The target, a DUF6950 domain-containing protein: MSGRFHPAVERARARWRSEPFAWGAADCIISVCDYLLDRTGIDPAAPWRGSYCTPEGAEAICLRHGAALGLMRHGMARAGFVPGEPVPGAAVVVDMFGHEITGIFLGGRQTMLRLEGRGLVDWPAPVLEAWPCA

The starting minibinder, 65 residues long: MTNKEIFREKLSKAGDKVQKYIKDLEKKLDEKGMVEISEEELKEKFTEEEMEVLKDLLYWFLMKN

A model of the two together, with the target as the first chain:
Amino acid sequence: MSGRFHPAVERARARWRSEPFAWGAADCIISVCDYLLDRTGIDPAAPWRGSYCTPEGAEAICLRHGAALGLMRHGMARAGFVPGEPVPGAAVVVDMFGHEITGIFLGGRQTMLRLEGRGLVDWPAPVLEAWPCA
Amino acid sequence: MTNKEIFREKLSKAGDKVQKYIKDLEKKLDEKGMVEISEEELKEKFTEEEMEVLKDLLYWFLMKN
């Protein structure tokens, strides 16, 4: 029986649903980069993975690159991922009421997010940038 | 104050329409784990002032709570 999405998306979804959020280990950016590492063998977060473990540390590293989108662009460019269309399974940064959040695009305007409060949430938000990674 | 207490205080100060929306959203997430909503639909239902309050509440509800 095959899943609706790439197996790595399904593995990420199961993990985000069952395992707790943790700044630096399992936050929104690290979780998407874990998915990319699982799917492609390449870790876009290599330059900063392990460098923070608090929400303040996460904010500081994002600010060094402007915002969350800037940090993601930096990691993706260094890793050789090219921006493109938001196809299902693409890594994305979305605009969630003025906040930049990383996620995995599901298609149909939905993005899979790993949030501190609510954990796994499928949320329809405008895509600011996408990396198809396939 | 805890993040939950801050959120509840902010929610209690919001207008009835915004409070109802957030409470309905809580129910849907507790029951289904997802919601379908568009920013365009929200902009059609809420004034600019209500939207500012709603965005702040959604930030606390989703990110801080």

The site combined a largely hydrophobic surface (target Met96, Phe97, Ile101, Leu115 and Trp123) with a loop bearing Arg118. The binder laid helix 4 across that surface and strand 1 against target Trp123 and Pro124, while helix 2 formed salt bridges to Arg118. Structures and outcomes alike were computed: a prediction, not an assay, judged each variant.

Methionine in place of Glu36, on the binder's strand 1, left predicted binding about the same. Either side chain only grazed target Gln110 and Pro124, so the starting design remained the running best.

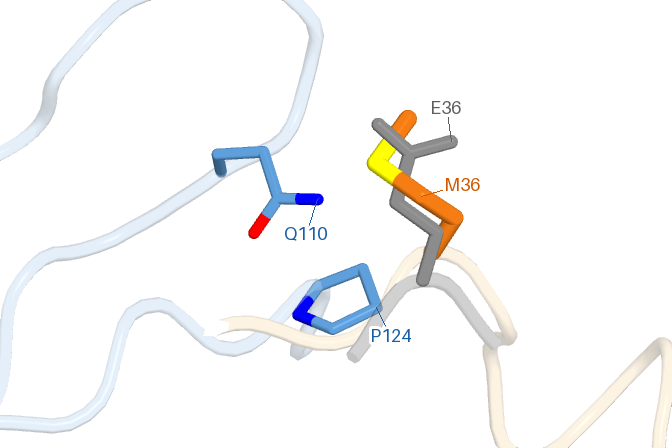
Methionine (orange) in place of Glu36 (gray), with target Gln110 and Pro124 in blue. The close-ups each come from a single predicted structure, whose polar contacts are dashed; only those that persist from model to model count as bonds in the text.

Phenylalanine in place of Glu36 made no appreciable difference to predicted binding either. This variant could not be placed reliably, leaving the ring's contacts unknown.

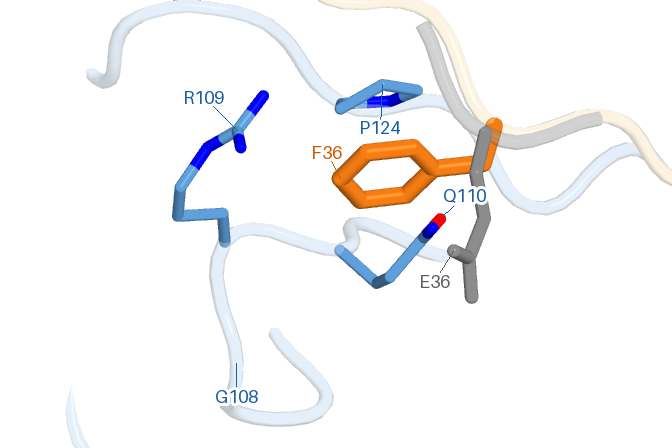
Phenylalanine in place of Glu36, overlaid on the earlier pose, with target Arg109, Gln110 and Pro124.

Isoleucine in place of Met63, in helix 4, was predicted to be neutral. Methionine had rested against target Ile101 and Leu115; isoleucine met His99 instead and made backbone hydrogen bonds to Glu116 and Gly117. Binder Lys64 gained a salt bridge to target Glu116, so gains may have offset losses.

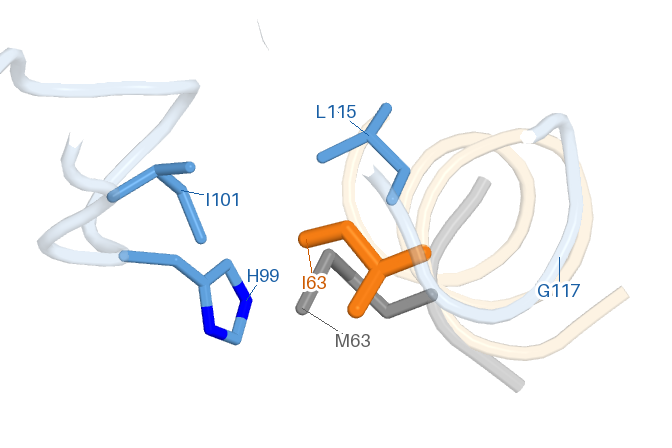
Isoleucine in place of Met63, with target His99, Ile101, Leu115 and Gly117.

Glutamate in place of Leu62, also in helix 4, was predicted to weaken binding. Leucine had nestled against target Met96 and Trp123. The variant had no dependable pose, but a carboxylate probably pays heavily for shedding water beside such nonpolar neighbors.

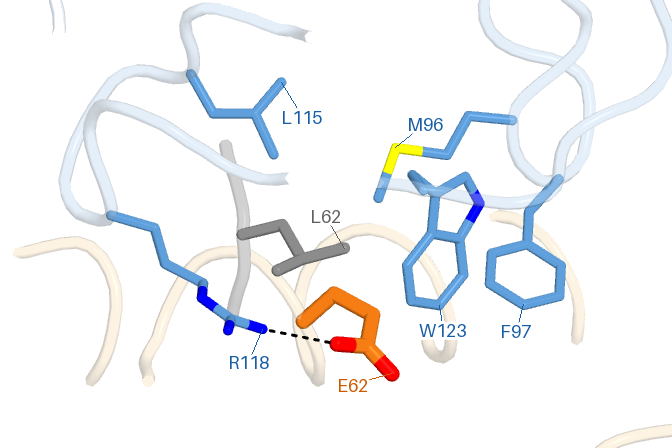
Glutamate in place of Leu62, with target Met96, Phe97 and Trp123.

Phenylalanine in place of Leu62, arginine in place of Met63 and tyrosine in place of the terminal Asn65 together weakened predicted binding. The first two positions had covered the hydrophobic surface, and the third had brushed target Gly117 and Arg118. With the new pose uncertain, no single swap could be blamed.

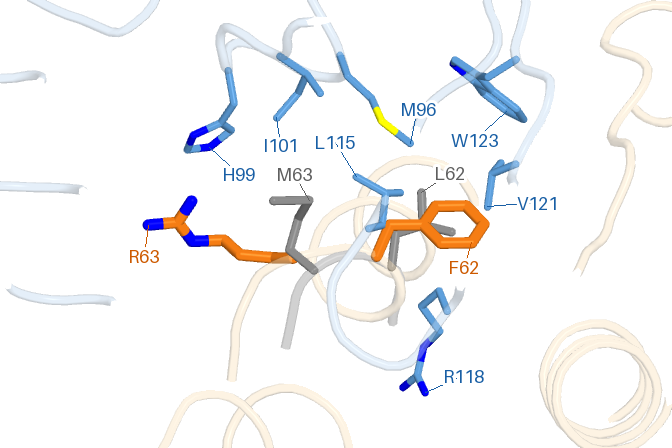
Phenylalanine and arginine in place of Leu62 and Met63, with target Met96, Ile101, Leu115 and Trp123.

With tryptophan in place of Glu26, in helix 2, predicted binding held steady. The salt bridge to target Arg118 became a glancing contact, and binder Ile37 left target Trp123. New contacts, including a backbone hydrogen bond from binder Gly33 to target Asp122, may have compensated.

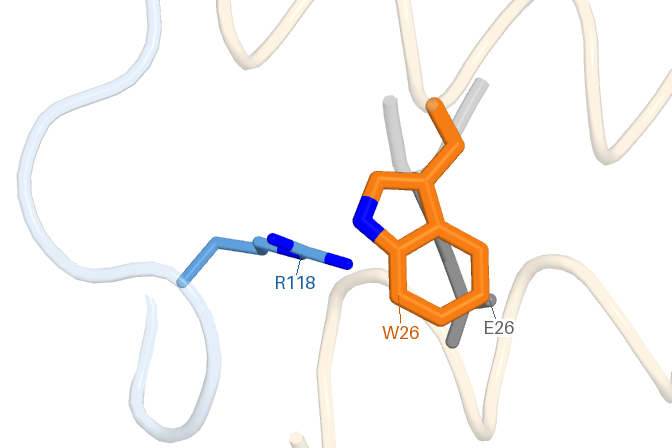
Tryptophan in place of Glu26, with target Arg118.

Histidine in place of Leu25, in the same helix, scarcely altered predicted binding. Leucine had leaned on target Trp123, whereas the more polar histidine found no lasting partner. The binder shifted, giving up packing around strand 1 while helix 4 gained contacts with target Phe97, Glu116 and Gly117.

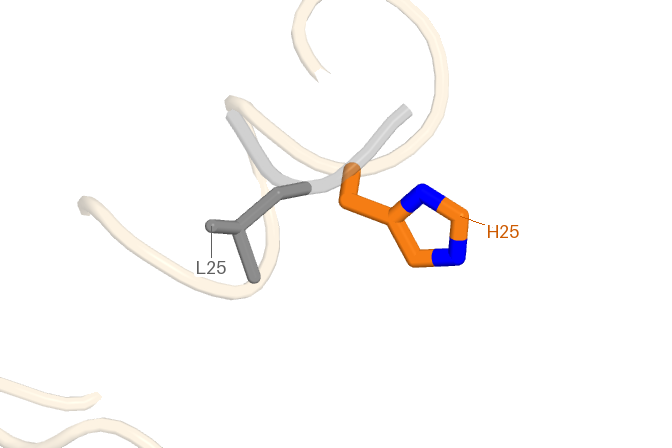
Histidine in place of Leu25, with the old binder overlaid on the new pose.

Aspartate in place of Leu62 was predicted to weaken binding. As with glutamate, no trustworthy pose emerged, and the two acids together suggested that target Met96 and Trp123 tolerated a negative charge poorly.

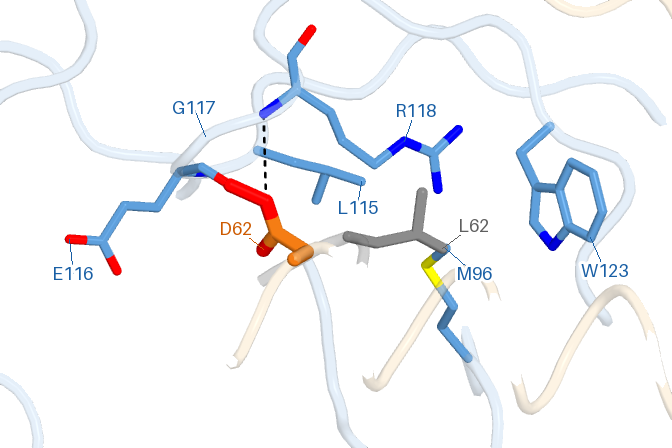
Aspartate in place of Leu62, with target Met96, Leu115 and Trp123.

Isoleucine in place of Leu29, methionine in place of Glu39 and alanine in place of Leu42 had no net effect on predicted binding. The pose differed, although position 29 still lay against target Arg118. In helix 3, position 39 went from skimming target Pro126 to contacting Trp123 and Pro124 and bonding with the Asp122 backbone; position 42 stayed out of steady contact.

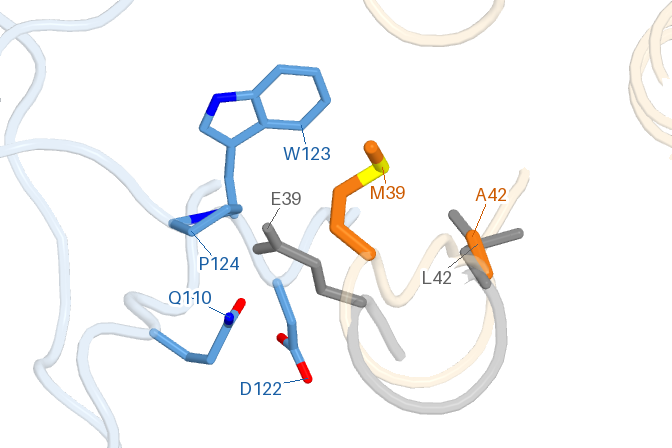
Methionine and alanine in place of Glu39 and Leu42, the old binder overlaid on the new pose, with target Asp122, Trp123 and Pro124.

Phenylalanine in place of Val35, on strand 1, also came out even in predicted binding. The residue kept its contact with target Trp123 and added a backbone hydrogen bond to Asp122. Other contacts formed too, but binder Ile37 lost Trp123, perhaps canceling the benefit.

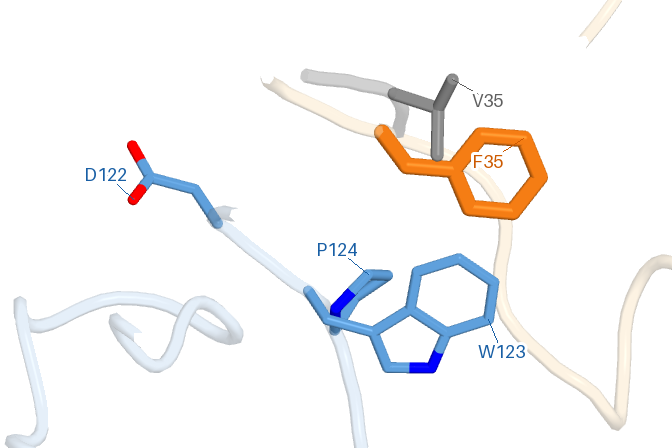
Phenylalanine in place of Val35, with target Asp122, Trp123 and Pro124.

Proline in place of Glu26 was predicted neither to strengthen nor to weaken binding, despite proline's tendency to disrupt helices. The salt bridge to target Arg118 disappeared, as did binder Leu25's contact with target Trp123. That bridge again looked dispensable, and the starting design was still the running best.

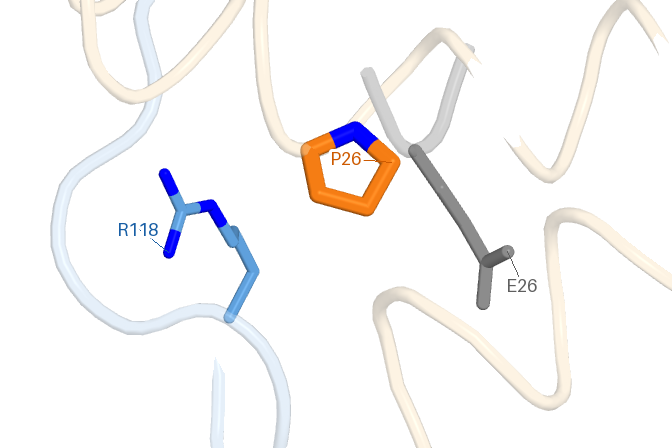
Proline in place of Glu26, with target Arg118.

Tyrosine in place of Met34, asparagine in place of Thr47 and glutamine in place of Asn65, all in loops, were predicted to strengthen binding greatly. Methionine had touched target Asp122; tyrosine lay against Leu120. Gln65 turned a marginal contact with target Arg118 into packing and a hydrogen bond, perhaps through its longer reach, while position 47 had no stable partner before or after.

Binder Val35 also left target Trp123 for Val121 and bonded to the Leu120 backbone, as in strand pairing. The gains apparently outweighed lost packing at binder Leu25 and Lys55 and the approach of binder Glu36 to the like-charged target Asp122. No swap could be credited alone, and all three entered the running best.

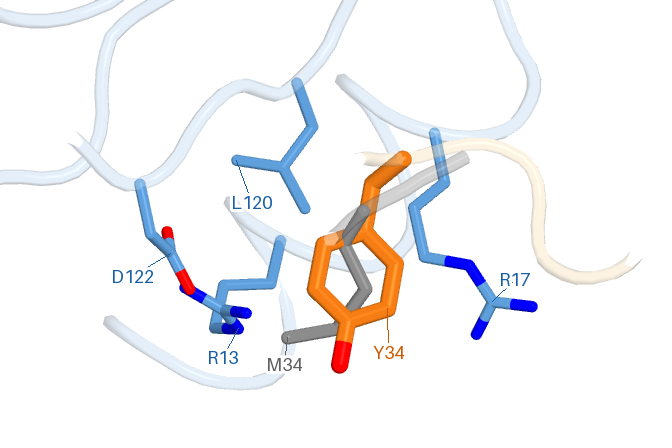
Tyrosine in place of Met34, the old binder overlaid on the new pose, with target Arg13, Arg17, Leu120 and Asp122.

Methionine in place of Lys55, in helix 4, strengthened predicted binding further and was kept. Lysine by now only brushed target Phe97, whereas methionine settled against it. A flexible, uncharged side chain probably suited the aromatic ring better.

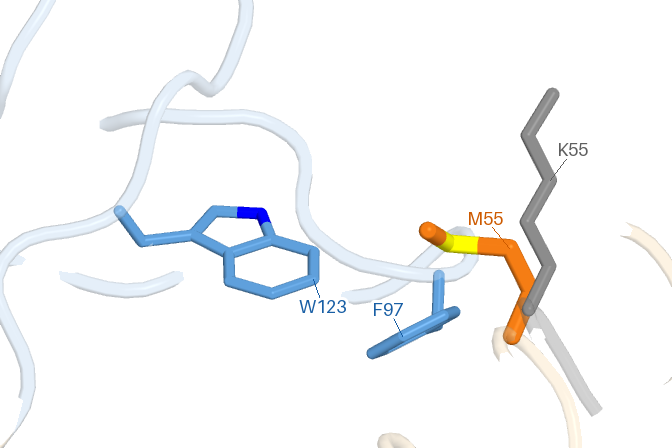
Methionine in place of Lys55, with target Phe97 and Trp123.

Leucine in place of Lys32 (helix 2), valine in place of Ile37 (strand 1) and serine in place of Phe61 (helix 4) were predicted to weaken binding sharply. The binder shifted, and position 32 lost its backbone hydrogen bond to target Arg17. Position 37 let go of target Gln110, Asp122 and Trp123, and binder Tyr34 and Val35 lost target Leu120. Position 61 made little contact either way. The strand pairing seemed to have loosened, though which swap caused this was unclear; none was kept.

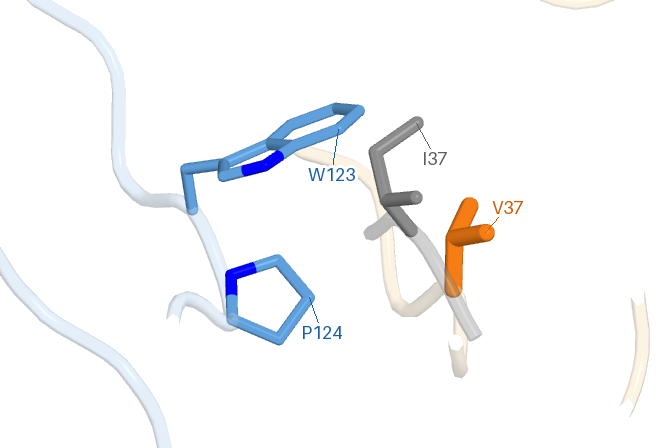
Valine in place of Ile37, the old binder overlaid on the new pose, with target Trp123 and Pro124.

Phenylalanine in place of Leu62, this time alone, was predicted to strengthen binding and joined the running best. It retained leucine's contacts with target Met96, Val121 and Trp123, reached Gly119 and made a backbone hydrogen bond to Gly117. Binder Met55 also gained target Trp123. The larger ring plausibly filled this hydrophobic space better, so the earlier setback may have reflected its companion swaps or the different background.

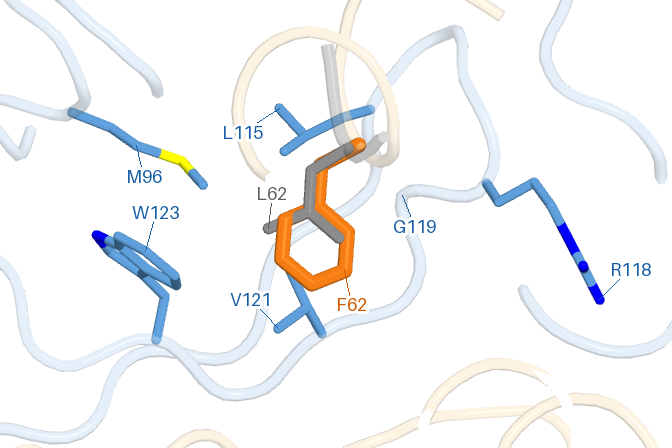
Phenylalanine in place of Leu62, with target Met96, Gly119, Val121 and Trp123.

Valine in place of Ile37, on its own, weakened predicted binding severely. Both residues hydrogen-bonded through the backbone to target Gln110 and Asp122 and lay against Trp123 and Pro124. Binder Tyr34 lost target Asp122, and binder Phe62 traded target Gly119 for Leu115, but these changes hardly explained so large a cost for one carbon.

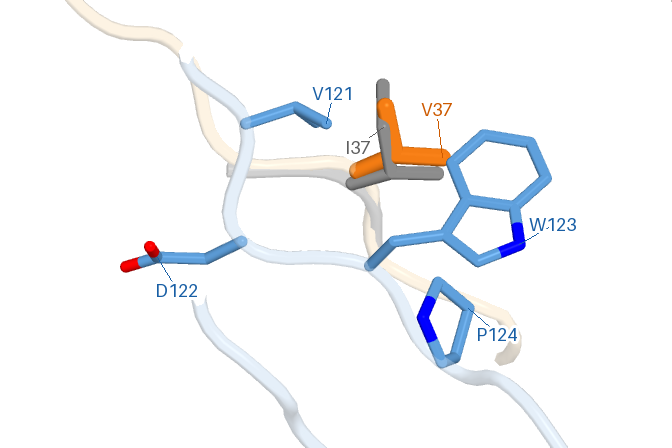
Valine in place of Ile37, with target Val121, Asp122, Trp123 and Pro124.

Isoleucine in place of Phe61 was predicted to weaken binding greatly. Phenylalanine had come to rest against target Arg118, and isoleucine preserved only their backbone hydrogen bond. Contacts at binder Tyr34, Phe62 and Met63 also rearranged. An aromatic face may suit arginine better, and a beta-branched residue may sit less comfortably in the helix.

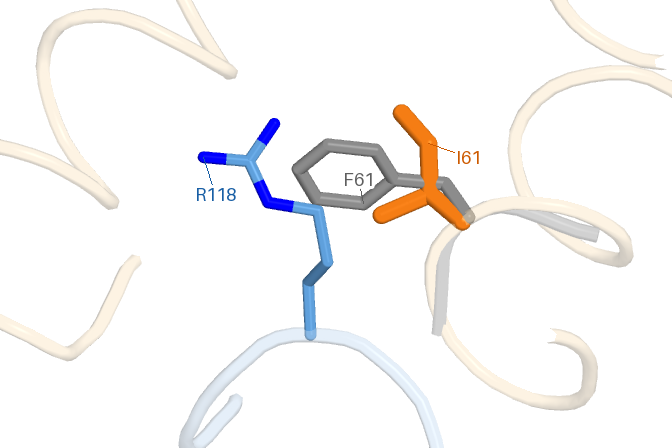
Isoleucine in place of Phe61, with target Arg118.

The best design overall carried Tyr34, Asn47, Met55, Phe62 and Gln65. Its interface was modeled with confidence, and it was predicted to bind far more strongly than the start.

Its sequence: MTNKEIFREKLSKAGDKVQKYIKDLEKKLDEKGYVEISEEELKEKFNEEEMEVLMDLLYWFFMKQ

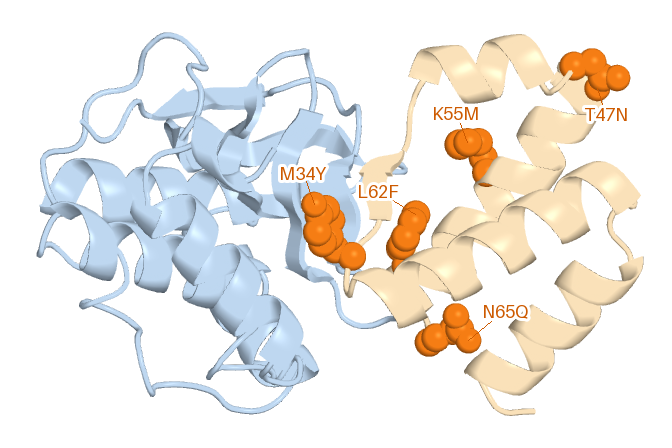
The final complex, with the target pale blue, the binder pale orange and side chains that differ from the start as orange spheres.

For this target, the predictions favored a binder strand paired through Val35 and Ile37 with the backbone of target Leu120 and Asp122, alongside a helix covering the hydrophobic surface. On that helix they preferred methionine at 55 against target Phe97, phenylalanine at 62 against Met96, Val121 and Trp123, and phenylalanine at 61 beside Arg118. Binder Tyr34, against target Leu120, and Gln65 were favored only as part of a group with Asn47. Binder positions 25, 26, 35, 36 and 63 tolerated the single swaps tried in the starting design, without gain. The predictions argued against an acid at 62 and, most strongly, against shortening Ile37 to valine or exchanging the ring at 61 for isoleucine.